The target was a glycosyl transferase family 28 C-terminal domain-containing protein from Cyanophyceae.

Target sequence: MITVTLGTIPFAFNRAIDWLERLLSAGVISESVFVQHGTTDVSILAKYSFVTTTPIVETSFLMKTIGESRLIVSHAGQGLTRGLAAQGACFILVPRLSRYNEHIDDHQLWFARGVEKLGITHCTSLDNFEQAVKCPPPSFKGQIFDEPRLAEHLMQIYPR

Starting nanobody sequence, numbered sequentially rather than by an antibody scheme: QVQLVESGGGLVQAGGSLRLSCAASGRTFNLRYMGWFRQAPGKEREFVAAIEWSDGRTYYADSVKGRFTISRDNAKNTVYLQMNSLKPEDTAVYYCAALVYDTEDQFADEKFYWGQGTQVTVSS

The two are predicted to dock like this:
């Protein structure tokens, strides 16, 4: 089973759904797919009987589903990426990009680039996405520290 | 929990201006962004503008760039949206939004809190 997780932020991530649909229509993906999609329109996936879509799930259900998956395709959320790495999942990141109105800024891209040196794969093109789905990276297990977490802690000490 | 209270909506003629305000209260130390979304009848909620709470950097949807200005008062935990050169297409319910880091769940990343919404109506 492949699990696709787009997070729950109120920005559409249509590019990730379009990429997934292209691989489904081309027969590159022919197994069960679970899609957690937040606010993103997934109606284009309705024609695939082996694709299940849900806007939001409880964390315990998501953790169980991740454990049953051979590959996780995840938006480059820092919290979810830390959870995937802590669980030793096989995963690839697709960072949301501000130029496509997928987030306010490009912090997911900077995060994905920052963890690349740890061996964590991210995709910013359909060709790279297709290759990573066909030939997934090895599972990654480890702790991930991020710079925004330290800055956030310092703001808790500072602001007032 | 973050609570958001909006004000400043109303009826205005095309080409006119409005200023929206939103005050945040509760657990505000984890704020990353405050900003505005809008929802027109029969449409999905869409991003309008945001300001980064730590450094004041601003972001705008293309449809409002040059006409709307977001600003903040950190001491009051308040964000403002100055809307100039209003068009009938700007008619919507405007929602204040706060983006915080959610650290209670290792799989949660970012969480949005919403105000109740304020109606903005632009007549031609």

Every structure and binding effect described here was predicted by computation, not measured.

## Variant 1

The first substitution was Y to L at position 33, in the binder's CDR1, and its predicted effect was strongly negative. Y33 had rested against target I104 and hydrogen-bonded to target D105. With leucine, no reliable binding pose emerged, suggesting that a shorter, branched side chain could not replace the flat ring.

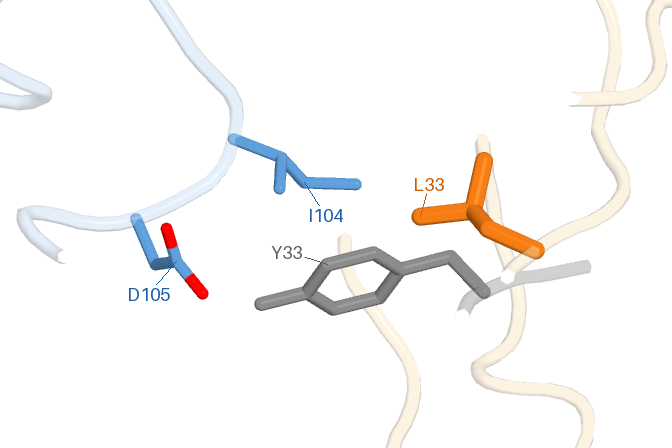
Y to L at position 33 beside target I104 and D105, with the old side chain gray, the new one orange and target residues blue. Throughout, dashed lines are the polar contacts of just the one model drawn; the text counts only contacts that most of the models share.

## Variant 2

Changing D to F at position 109, in CDR3, put the variant far behind the parent sequence in the prediction. The aspartate had touched target G77 and hydrogen-bonded to the backbone of Q78 and G79, whereas the variant could not be placed with confidence. A small carboxylate can accept hydrogen bonds from a loop's backbone; phenylalanine cannot, and may also have been too bulky.

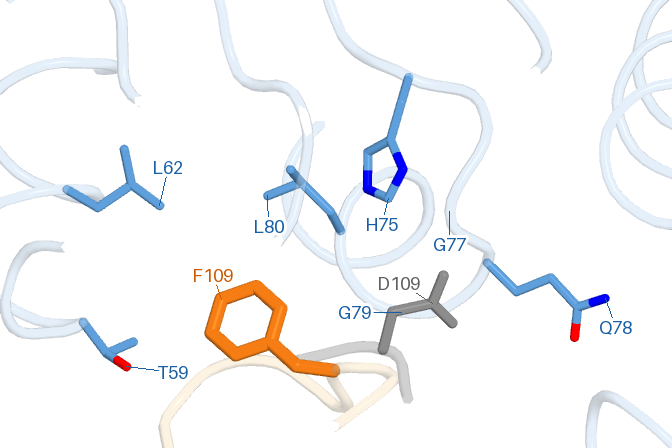
D to F at position 109, with target H75, G77, Q78, G79 and L80 among the residues drawn.

## Variant 3

A variant with F to L at position 112, in CDR3, ranked far lower than the parent sequence. F112 had lain against target I9 and P10, and without it the modelled complex became uncertain. Leucine is also hydrophobic, so the ring's reach or broad face probably mattered.

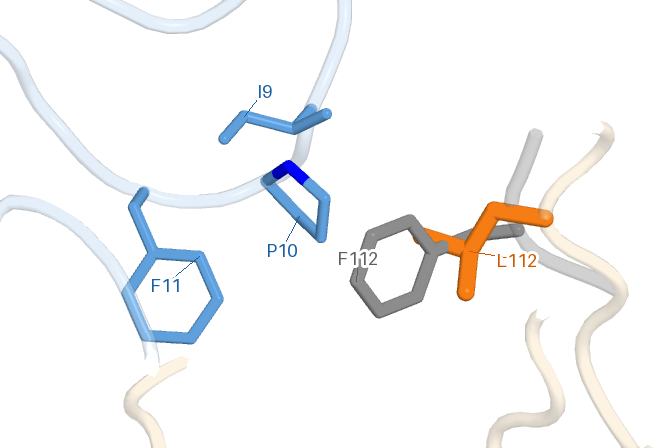
F to L at position 112, overlaid on the parent pose near target I9, P10 and F11.

## Variant 4

The predicted effect of D to N at position 105, in the binder's CDR3, was neutral, and the parent sequence was retained. Binder D105 had contacted and hydrogen-bonded to target T59, which asparagine only grazed. Elsewhere, a close approach of like charges between binder E52 and target D105 disappeared. Either these changes offset each other or neither mattered much.

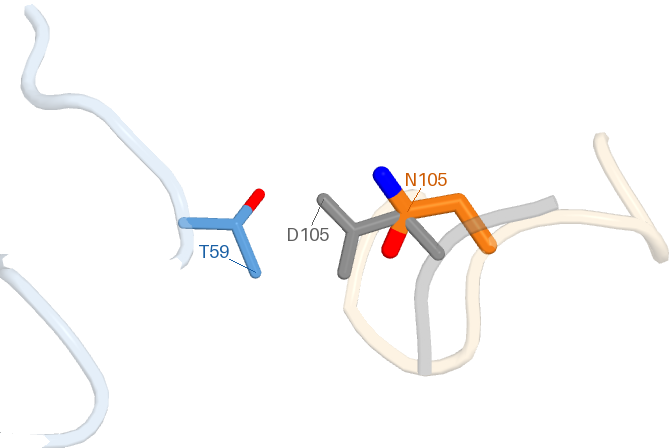
D to N at binder position 105, next to target T59.

## Variant 5

With D substituted for the starting residue, Y to D at position 33, the design came out far behind in the prediction. Tyrosine's contacts with target I104 and D105 gave way to an unreliable pose. Aspartate offered little nonpolar surface to the isoleucine and may have repelled the target's own aspartate.

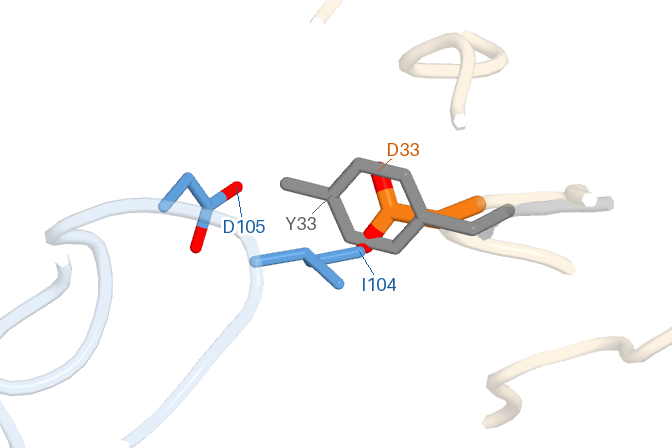
Y to D at position 33, shown with target I104 and D105.

## Variant 6

The substitution Y to R at position 33 ranked far lower than the parent sequence. Arginine might in principle have paired with target D105, but no convincing complex formed. Opposite charge apparently could not make up for losing the ring against target I104.

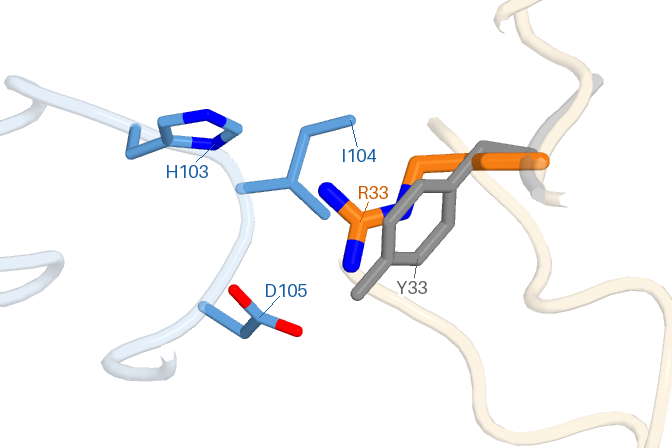
Y to R at position 33, superimposed on the parent pose beside target H103, I104 and D105.

## Variant 7

Changing Y to L at position 101, in CDR3, had a positive predicted effect, and this variant became the parent sequence. Tyrosine had only brushed target P148, and leucine made no consistent target contact. Binder E52 no longer sat close to target D105, but the same change had brought no gain in variant 4. The contacts therefore left the improvement unexplained.

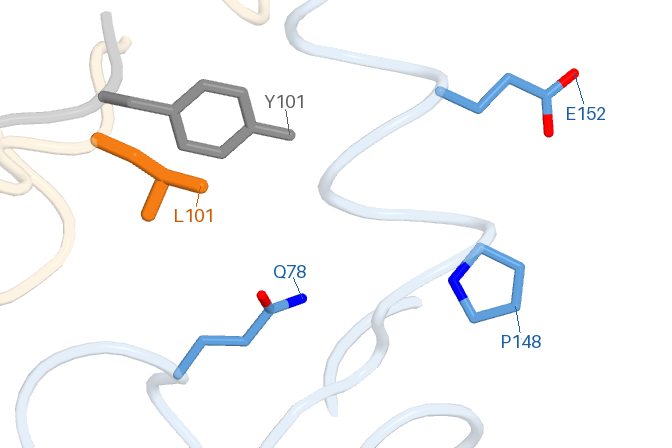
Y to L at position 101, with target Q78, P148 and E152.

## Variant 8

A variant carrying F to M at position 107, in CDR3, ranked lower than the new parent sequence. The ring had nestled among target T59, M63, I66, L80, G83 and Q87. Methionine kept most of these neighbors but lost I66 and Q87, so its slender chain probably filled the pocket less well. Binder R57 also came near the similarly charged target R160.

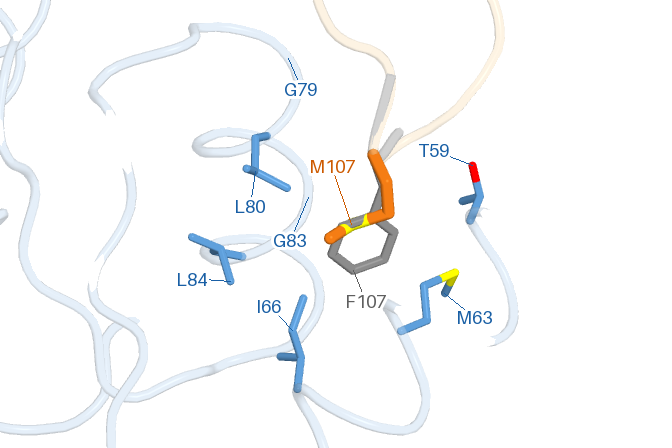
F to M at position 107, among target residues including T59, M63, I66, L80 and G83.

## Variant 9

The substitution F to L at position 112 recurred, now alongside binder L101, and its predicted effect was strongly negative. Removing the ring from target I9 and P10 again left no dependable pose. The gain at position 101 had not made F112 dispensable.

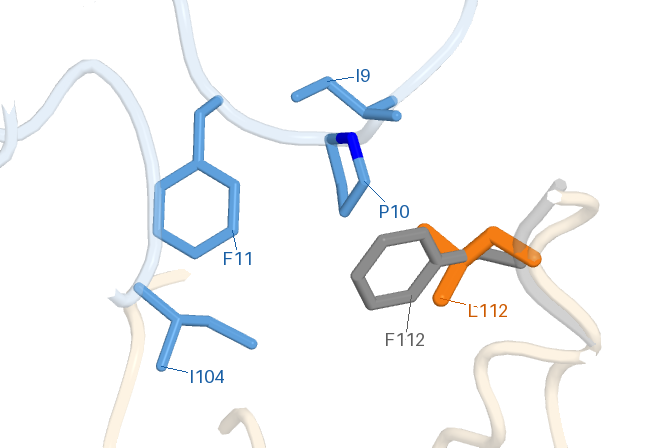
F to L at position 112, laid onto the parent pose with target I9, P10, F11 and I104.

## Variant 10

Repeated in the L101 background, Y to L at position 33 came out far behind in the prediction. Where tyrosine had engaged target I104 and D105, leucine once more left the binder's placement in doubt, reinforcing the case for a ring here.

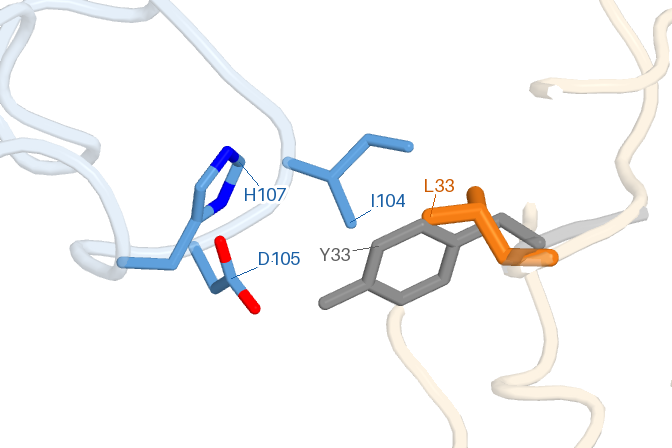
Y to L at position 33, overlaid on the parent pose near target I104, D105 and H107.

## Variant 11

With R to Y at position 32, in CDR1, the variant ranked far higher and became the parent sequence, keeping L101. R32 had formed a salt bridge with target D105 in the starting design, but in the L101 background it merely skimmed target Q78 and H107. Tyrosine hydrogen-bonded to target D105 and lay against H107, plausibly because a rigid ring with a polar tip suited both neighbors.

The whole pose also shifted, so the gain may not have been purely local. Binder Y33 added packing against target D105, while binder F107 left target T59. Binder E52 and R57 approached like charges at target D105 and R160, respectively.

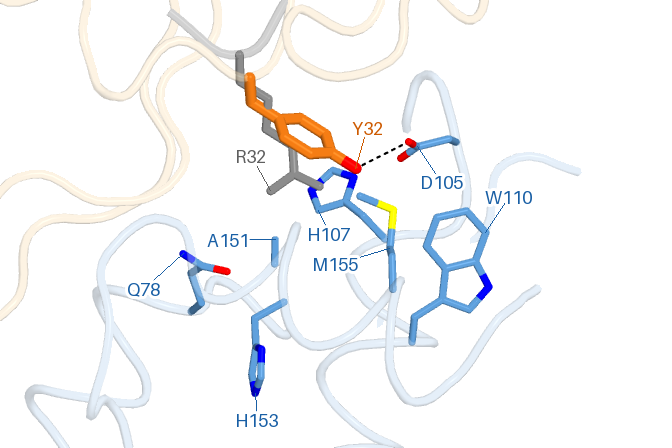
R to Y at position 32, with target residues including Q78, D105, H107 and W110.

## Variant 12

The predicted effect of D to L at position 109 was strongly negative. In the shifted pose, aspartate had hydrogen-bonded to target H75 and fitted against H75 and L80; leucine yielded no trustworthy complex. Together with variant 2, this suggested that the site needed a compact polar group more than extra hydrophobic surface.

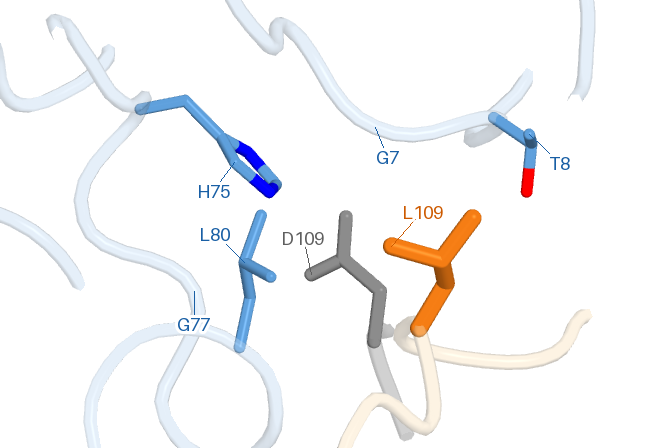
D to L at position 109, near target G7, T8, H75, G77 and L80.

## Variant 13

Changing F to Y at position 107 left the ranking about level, and the substitution was not carried forward. Tyrosine preserved contacts with target M63, I66, L80, G83 and Q87, exchanged L84 for T59, and hydrogen-bonded to the backbone of G83. The shared ring seemed to do the work, with the new bond perhaps only repaying the cost of taking a hydroxyl out of water.

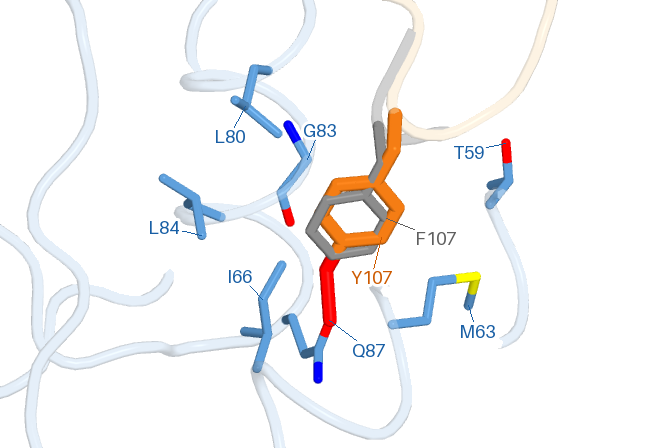
F to Y at position 107, among target T59, M63, I66, L80, G83, L84 and Q87.

## Variant 14

A variant with D to S at position 102, in CDR3, came out roughly even in the prediction, so the parent sequence stood. Aspartate had contacted target Q78 and formed a salt bridge with R82, whereas serine made only glancing contact with target Q78, G79, R82 and L150. Nearby, binder F107 gained target T59 and L62, and binder D109 traded packing against target H75 for G77. The salt bridge either contributed little or was balanced by these adjustments.

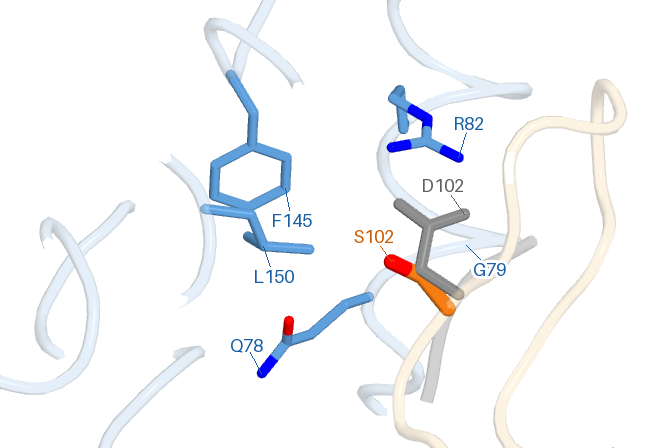
D to S at position 102, with target Q78, G79, R82, F145 and L150.

## Variant 15

The substitution Y to F at position 33 came out ahead in the prediction and joined Y32 and L101 in the parent sequence. Phenylalanine still pressed against target I104 and D105 but gave up the hydrogen bond to D105; binder E110 also lost contact with target G77. This implied that the earlier replacements at position 33 had suffered from losing the ring rather than the hydroxyl. With binder Y32 already bonding to target D105, that hydroxyl may have cost more to bury than it returned.

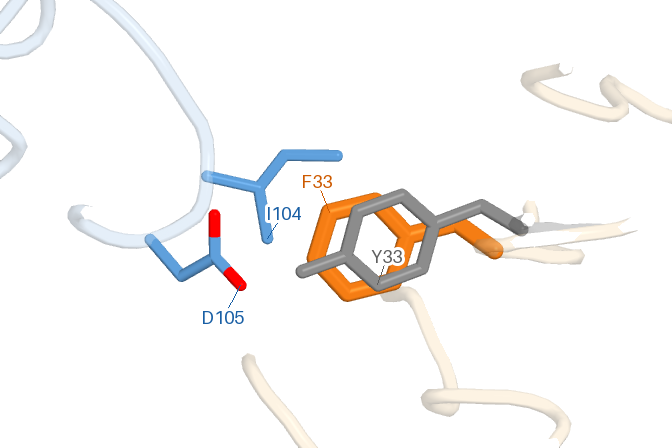
Y to F at position 33, beside target I104 and D105.

## Variant 16

With F to W at position 33, the variant ranked far lower than the parent sequence. Tryptophan kept the contact with target I104 but lost that with D105. Elsewhere, binder E110 gained packing against target Q108, and binder D102 lost it against target G79. Being aromatic was evidently not enough, and the larger fused rings probably fitted poorly.

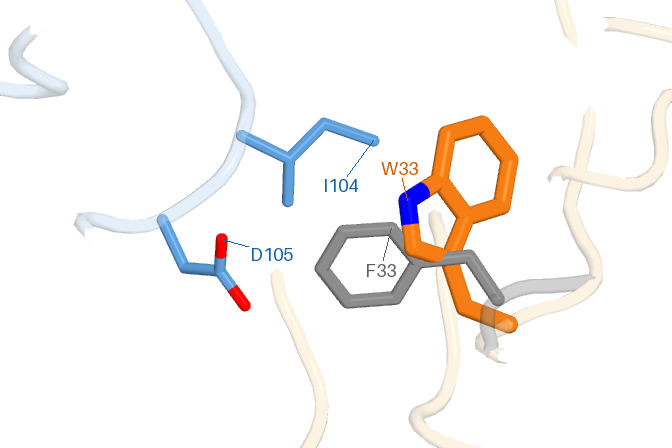
F to W at position 33, shown with target I104 and D105.

## The final design

The best design was variant 15, which combined R to Y at position 32, Y to F at position 33 and Y to L at position 101. It ranked far higher than the starting nanobody, and its interface was predicted with confidence.

Final sequence: QVQLVESGGGLVQAGGSLRLSCAASGRTFNLYFMGWFRQAPGKEREFVAAIEWSDGRTYYADSVKGRFTISRDNAKNTVYLQMNSLKPEDTAVYYCAALVLDTEDQFADEKFYWGQGTQVTVSS

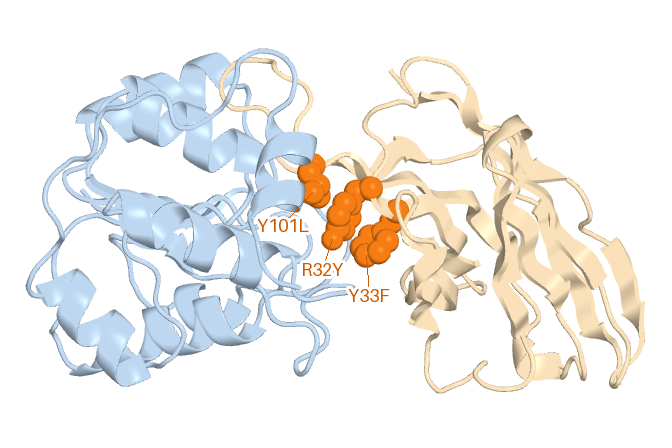
The final complex, with the target pale blue, the binder pale orange and side chains that differ from the start as orange spheres.

The predictions favored aromatic side chains of suitable size on the binder: tyrosine at 32 for target D105 and H107, phenylalanine at 33 for target I104 and D105, phenylalanine or tyrosine at 107 for the pocket around target M63, I66 and L80, and phenylalanine at 112 for target I9, P10 and F11. They also favored keeping the small, polar D109 near target H75. Leucine was preferred to tyrosine at 101, where it eventually contacted target Q78 and H107. Binder F37, F47, A50, Y59, E110 and W114 also lined the interface but were never varied.

The predictions disfavored leucine, tryptophan or charged residues at 33, hydrophobic replacements at 109, and loss of the ring at 107 or 112. Binder positions 102 and 105 tolerated neutral polar replacements. Away from position 109, a well-fitted ring was a better guide to predicted binding than the gain or loss of a hydrogen bond or salt bridge.